# Nanobody substitutions against a putative TetR family regulator

The target was a putative TetR family transcriptional regulator from Eubacteriales.

Target sequence: MPKCYSERERAYIRQRLKEEAGKCIAQYGIRRTTVDEIVKRVKIPKGTFYLFYQSKELLLFEAILEQHDLIERKLYESVSGIDLSAVTADQLTDIIFGFFKMSAEMPVLKVLNSDEIELLARKLPQEVLEQHLGDDNAMTEKVLSLLPVKPGVDFQVFTAAFRSLYFSTLHREEIGEENYDEALRLLIYGLVTQLI

Starting nanobody, numbered sequentially rather than by an antibody scheme: EVQLQASGGGLVQPGGSLRLSCAASGIILSRYLNSWYRQAPGKQREVVATILPDGRTNYQDSVEGRFTISRDMAKNTVYLQMNSLKPEDTAVYFCNAEKFSLIILDYWGQGTQVTVSS

The two are predicted to dock like this:
């Protein structure tokens, strides 16, 4: 049954919804996570869920972005004490390698693949995508602007290259578990020496 | 819907100038990395200039000092001022807006032809 909620109560319910959605995604994946299971875990009526989110997909997207935001904040914090204008290729490689290792071990991100993320995104209004992704990307773009980037860098190509390496973290067993970390670091270094 | 409209191409003599414009609707262009690319017949597309959200710029060596990328936030438009044009600058020029994100946000304008006659 819907009721009038204070701002504090609304913030608490949103946080609980995102927490339980993240646990469901980690346990079942995106496709098998249901509103019924989430509201059962949060202990609210199903109708109350729709006061906060128009759809399951909006909630699941925000839960995924929250995990991605955490990683981006940690990346920003890890470089905030470093003079990025004078960073070496080895230093930048170590930073990026650490970011990939941390991302690959987060429960929500570990069980996802690009197909599920893309399917989820297609169900979202464009305005919602722009609002949420705009906030998430500001820190990454600030870091990029501080790096001693070589003249003529094609940021489109580097974005695709790093994304390809990120997706490979989801397939480390197929690629070769015992050599994967060393291979990943080698590839990151190869990209970094062409970037800075 | 997101649209990027590139314009300002044309035919010029060597040493001449052109100003390309890329007007955007459906996004706030200054929140994106904005780049100009060019593609000559039979060649790979190449980046010419990039302006980051904070205003810093990056240029290909062959155009540094001759080309200037800029934007007008009020008009939601990115420009490429091309001076001292050479025959090797002849290409179709494309504008691009990109964000690095979990979901690919990548928008392209249609090409505008620049021809520098020798």
């Amino acid at each position: 049954m819907p009721k009038c909620y204070s701002e504090r109560e609304r913030a608490y319910i949103r946080q609980r919804l995102k927490e339980e959605a993240g646990k469901c995604i980690a346990q079942y994946g995106i496709r098998r996570t249901t509103v019924d299971e989430i509201v059962k875990r949060v202990k609210i009526p199903k109708g109350t869920f729709y006061l906060f989110y128009q759809s399951k997909e909006l909630l699941l997207f925000e839960a995924i972005l929250e995990q991605h935001d955490l990683i981006e904040r940690k990346l920003y914090e890890s470089v905030s004490g470093i003079d990025l204008s004078a960073v070496t290729a080895d230093q930048l490689t170590d930073i990026i390698f650490g970011f990939f290792k941390m991302s690959a071990e987060m429960p929500v991100l570990k069980v996802l693949n690009s197909d599920e993320i893309e399917l989820l995104a297609r169900k979202l209004p464009q305005e919602v995508l722009e609002q949420h992704l705009g906030d998430d990307n500001a820190m990454t773009e600030k870091v990029l602007s501080l790096l001693p980037v070589k003249p003529g860098v094609d940021f489109q190509v580097f974005t695709a290259a790093f994304r390809s390496l990120y997706f490979s973290t989801l397939h480390r067993e197929e690629i070769g578990e015992e050599n994967y970390d060393e291979a990943l670091r080698l590839l990151i270094y190869g990209l970094v020496t062409q970037l800075i | 819907e997101v649209q990027l409209q590139a314009s300002g191409g044309g035919l010029v003599q060597p040493g001449g100038s052109l100003r390309l414009s890329c007007a955007a609707s459906g996004i706030i262009l200054s929140r994106y990395l904005n780049s100009w690319y060019r593609q000559a017949p039979g060649k790979q597309r190449e980046v010419v200039a990039t302006i980051l959200p904070d205003g810093r710029t990056n240029y290909q060596d062959s155009v540094e000092g001759r080309f200037t990328i800029s934007r007008d936030m009020a008009k939601n438009t990115v420009y490429l001022q091309m001076n001292s044009l050479k025959p090797e600058d002849t290409a179709v020029y494309f504008c691009n807006a990109e964000k690095f994100s979990l979901i690919i946000l990548d928008y392209w304008g249609q090409g505008t032809q620049v021809t520098v006659s020798s």

All structures and binding effects described here were computed, and none was measured.

## CDR3 and CDR1 near target F155 and T159

The first mutant, F100D, was predicted to bind far worse than the starting design, which remained the current lead. In CDR3, F100 had rested against target T159, whereas the aspartate mutant could not be placed reliably on the target. Trading a broad nonpolar ring for a short carboxylate probably removed packing and added a charge that was costly to strip of water.

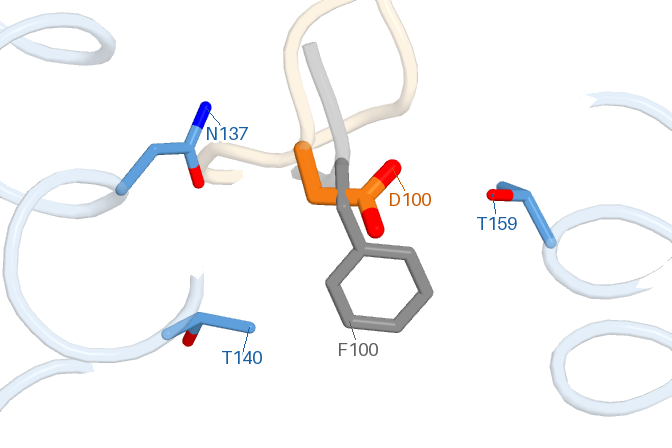
F100D is laid onto the earlier pose near target N137, T140 and T159, with the old side chain gray, the new one orange and target residues blue. Throughout, dashed lines are the polar contacts of just the one model drawn; the text follows the consensus of the predictions, so the two can differ.

Predicted affinity following L33Y turned out far lower. This CDR1 leucine had packed against target F155, and with tyrosine there was no trustworthy model of the complex. Either the larger ring or its hydroxyl could have been responsible.

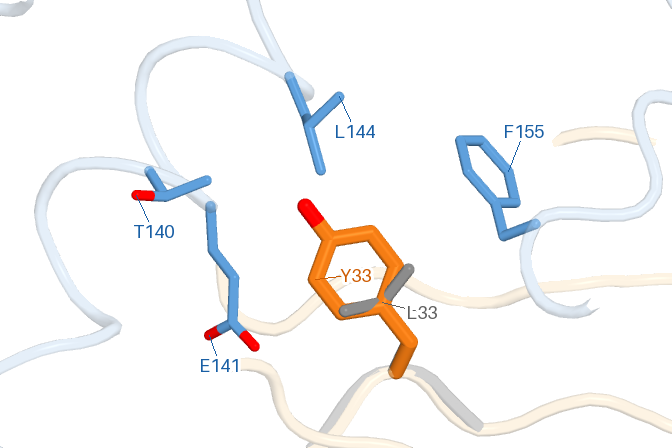
L33Y is overlaid on the earlier pose beside target T140, E141, L144 and F155.

Modelling L33F suggested essentially unchanged binding, so the leucine stayed. Phenylalanine kept the contact with target F155 and reached E141 and L144, while binder L52, F100 and L102 also gained contacts, all without net benefit. Since a ring evidently fitted, the hydroxyl became the likelier cause of tyrosine's loss.

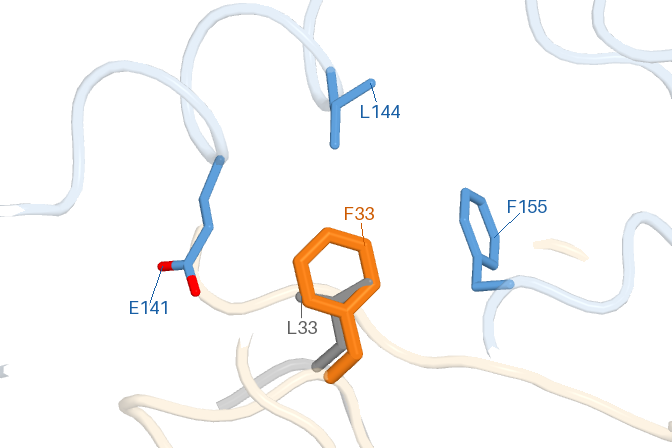
L33F is shown with target E141, L144 and F155.

## Along the CDR3 loop

For the K99E mutant, binding was expected to be far weaker than the current lead's. K99 had only grazed target L133, G134, N137 and E141, yet the mutant had no convincing pose. Those light contacts did not explain the size of the loss, although repulsion between the new glutamate and target E141 was plausible.

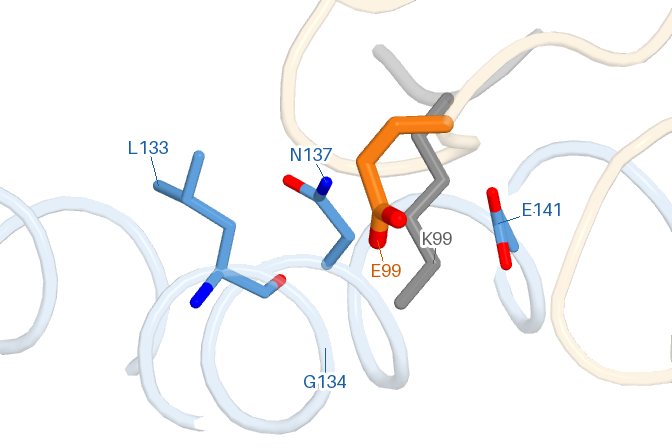
K99E is placed on the earlier pose near target L133, G134, N137 and E141.

Against the current lead, L105A came out worse in the prediction. L105 had leaned on target L133, and alanine held no lasting contact. Binder L52 gained packing on target F155, but Y37 and N96 lost contacts with target Q156, suggesting that shortening this side chain also disturbed how the nanobody sat.

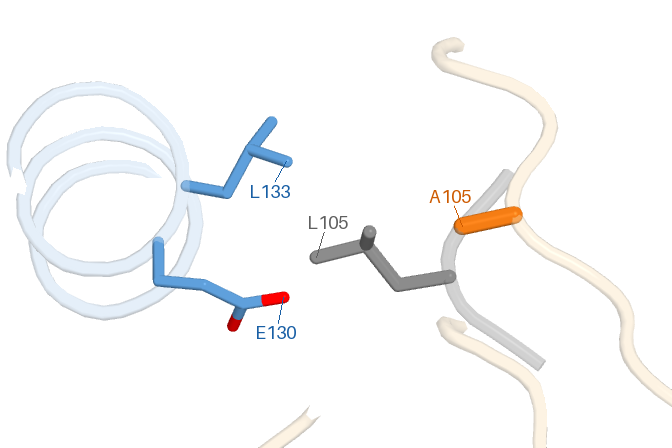
L105A is shown beside target E130 and L133.

Computed affinity fell sharply with I104D. Isoleucine had lain against target R163, and the aspartate mutant gave no dependable complex. An acid beside arginine might have looked attractive, but arginine also offers a hydrocarbon stem and a flat face, and nonpolar packing apparently mattered more here.

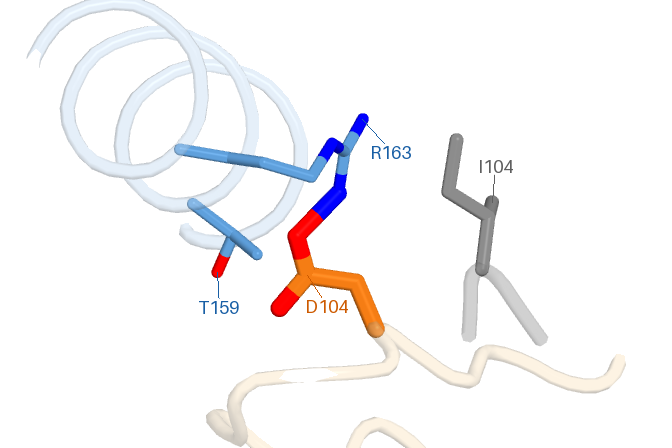
I104D is shown with target T159 and R163.

The calculation for I103E pointed to far poorer binding. I103 had nestled among target F61, I117, A121 and L133, while the glutamate mutant had no reliable placement. Those neighbours were all hydrophobic and presumably offered nothing to compensate a buried charge.

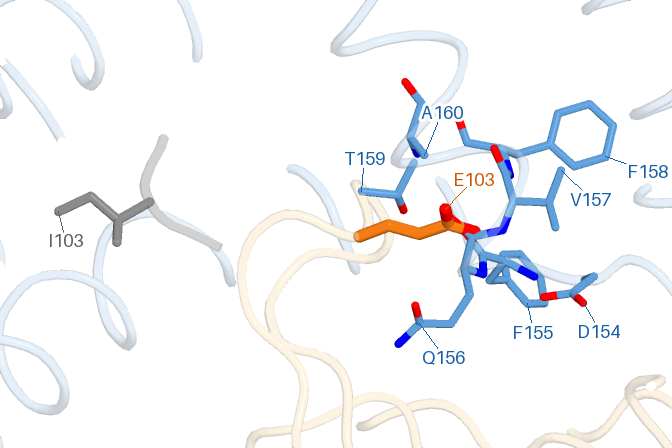
I103E is laid onto the earlier pose, with target residues D154 through A160 drawn.

## CDR2 at target S145

The D54N mutant was expected to bind more strongly, and it became the current lead. Both aspartate and asparagine packed against target S145, and the only other difference was that binder N96 stopped packing on target Q156. The contacts therefore did not explain the gain. Removing a negative charge from the interface while keeping nearly the same shape may have lowered the cost of desolvation.

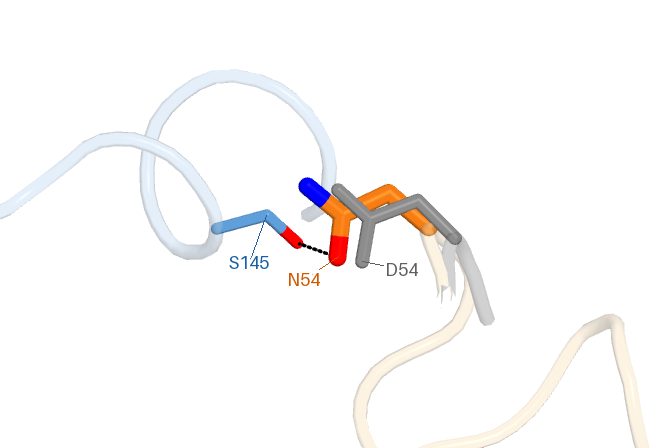
D54N is shown next to target S145.

## The base of CDR3 around target Q156

Compared with the D54N lead, E98F was predicted to be better, and it too was carried forward. In that lead, E98 had packed against target Q156 and hydrogen bonded to its side chain and backbone. Phenylalanine gave up those bonds and lay across Q156 and T159.

The surroundings shifted as well. Binder F100 left target T140 and E141 and met R163, L102 gained target F61 and I64, and Y37 stopped packing on Q156. Nonpolar burial and a resettled loop probably outweighed the lost hydrogen bonds.

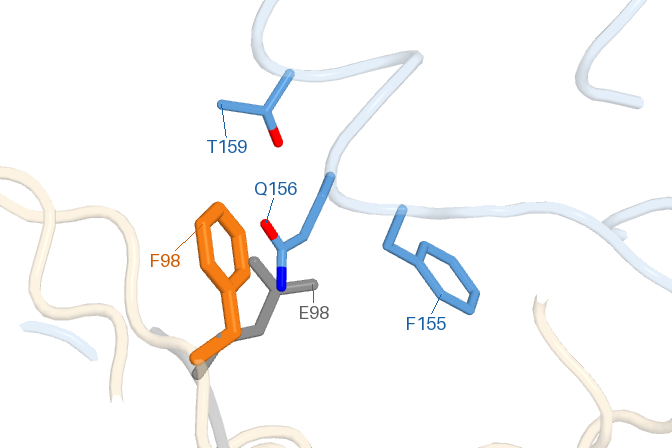
E98F is shown with target F155, Q156 and T159.

Modelled affinity after D106S was about the same, and the lead kept its aspartate. Serine preserved the hydrogen bond to target Q156, and binder Y37 formed another to that glutamine. The interaction seemed to need no charge.

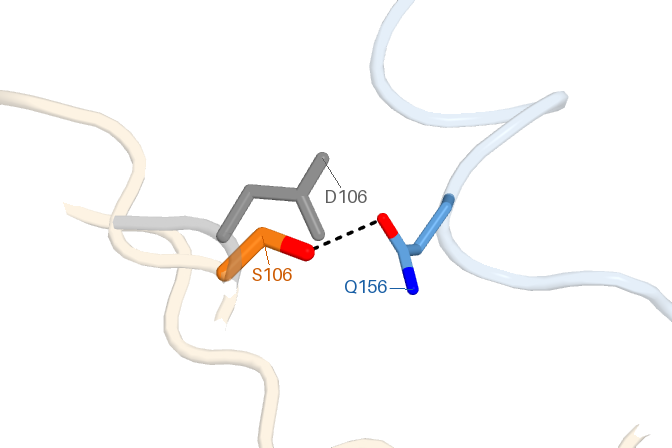
D106S is shown beside target Q156.

Modelling F98D indicated poorer binding, so the phenylalanine stayed. Aspartate still touched target Q156 but no longer reached T159. Binder N96 lost its hydrogen bond to Q156, and V2 and F100 came away from target Q126 and R163, respectively. With both acids trailing phenylalanine, this site appeared to prefer a large, uncharged side chain.

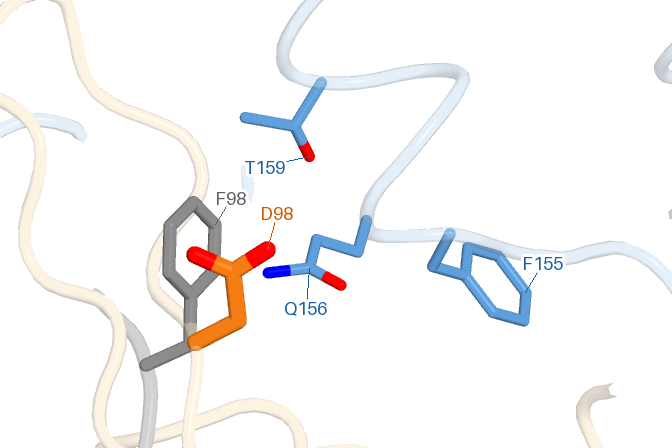
F98D is shown with target F155, Q156 and T159.

## The target backbone and the hydrophobic patch

For R56K, expected binding was on par with the current lead's, and arginine was retained. Either CDR2 residue packed on target S145 and hydrogen bonded to the backbone of S145 and L147, although binder F100 lost target R163 in the mutant. A long, positively charged donor of either kind seemed sufficient.

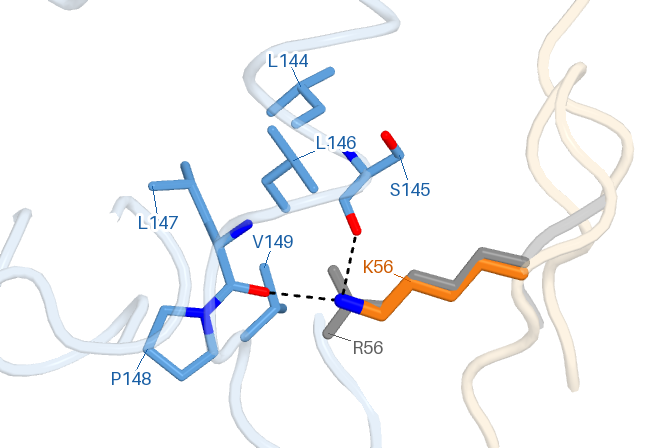
R56K is shown along target residues L144 through V149.

Set against the current lead, I103K was computed to be far worse. In the lead, this CDR3 isoleucine sat against target I117, E118, A121 and L133, but lysine left no credible pose, despite the nearby acid. Charges of both signs had now fared badly, which argued for hydrophobic burial as the role of this position.

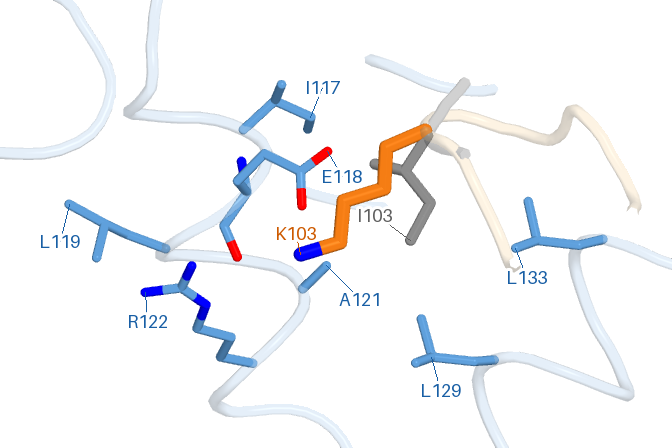
I103K is overlaid on the earlier pose among target I117, E118, L119, A121, R122, L129 and L133.

## Near target E130, Q156 and G152

Predicted affinity following I28N was effectively unchanged, and the substitution was not kept. In CDR1, I28 had made no persistent contact, and asparagine merely brushed target E130. The position probably lay too far toward the rim to matter much.

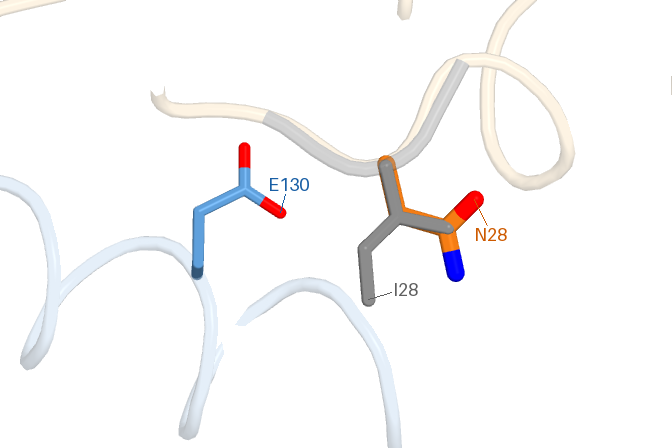
I28N is shown near target E130.

The prediction for D106T suggested similar binding, leaving the lead as it was. Like serine, threonine maintained the hydrogen bond to target Q156, with binder Y37 adding another. Binder F100 exchanged target R163 for L144, and I27 lost target E130, with no evident net effect.

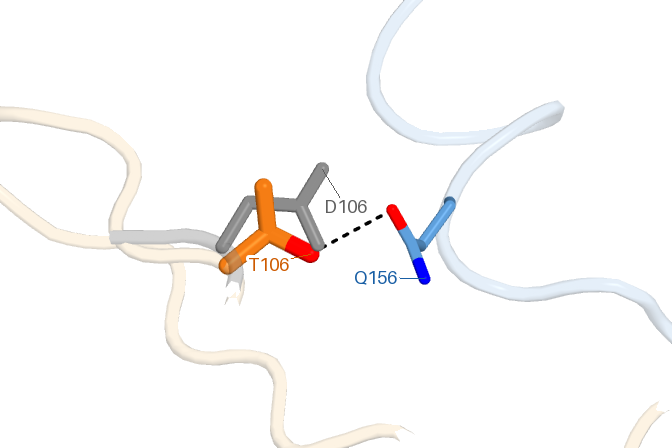
D106T is shown with target Q156.

The Y59A mutant was expected to bind about as well as the current lead and was not adopted. This CDR2 residue bonded to target G152 backbone to backbone, which alanine did equally well, so the ring appeared dispensable for binding. Elsewhere, binder D61 gained target P151 and I103 lost target E118.

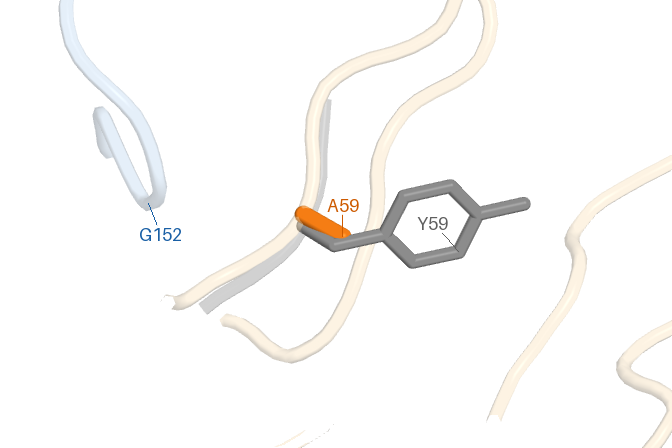
Y59A is shown beside target G152.

## The whole interface

The best design carried D54N and E98F. It had a confidently modelled interface and was predicted to bind far better than the starting nanobody.

Final sequence: EVQLQASGGGLVQPGGSLRLSCAASGIILSRYLNSWYRQAPGKQREVVATILPNGRTNYQDSVEGRFTISRDMAKNTVYLQMNSLKPEDTAVYFCNAFKFSLIILDYWGQGTQVTVSS

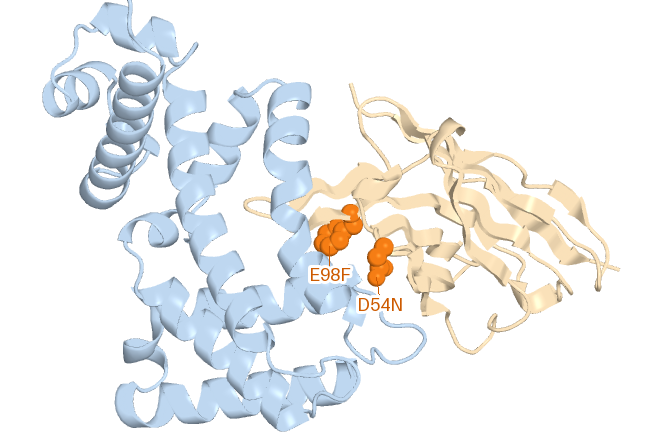
The final complex is shown with the target pale blue, the binder pale orange and the side chains from D54N and E98F as orange spheres.

The predictions favored a largely hydrophobic CDR3: F98 across target Q156 and T159, F100 on T159 and R163, I103 among I117, A121 and L133, I104 on R163, and L105 on L133. Binder L102 covered the patch around target F61 and I64, though it was never varied. In CDR1, either leucine or phenylalanine at position 33 suited target F155.

Among the binder's polar positions, they favored asparagine over aspartate at 54 and accepted arginine or lysine at 56. At 106, aspartate, serine and threonine served about equally as partners for target Q156. Binder Y32, Y37, N58, N96 and Y107 supplied further hydrogen bonds whose importance went untested, while positions 28 and 59 tolerated the substitutions tried.

The changes to avoid, by these predictions, were acids at binder positions 98, 100 and 104, either charge at 103, tyrosine at 33 and truncation of L105. Charge reversal at K99 was also strongly disfavored, even though that lysine hardly met the target.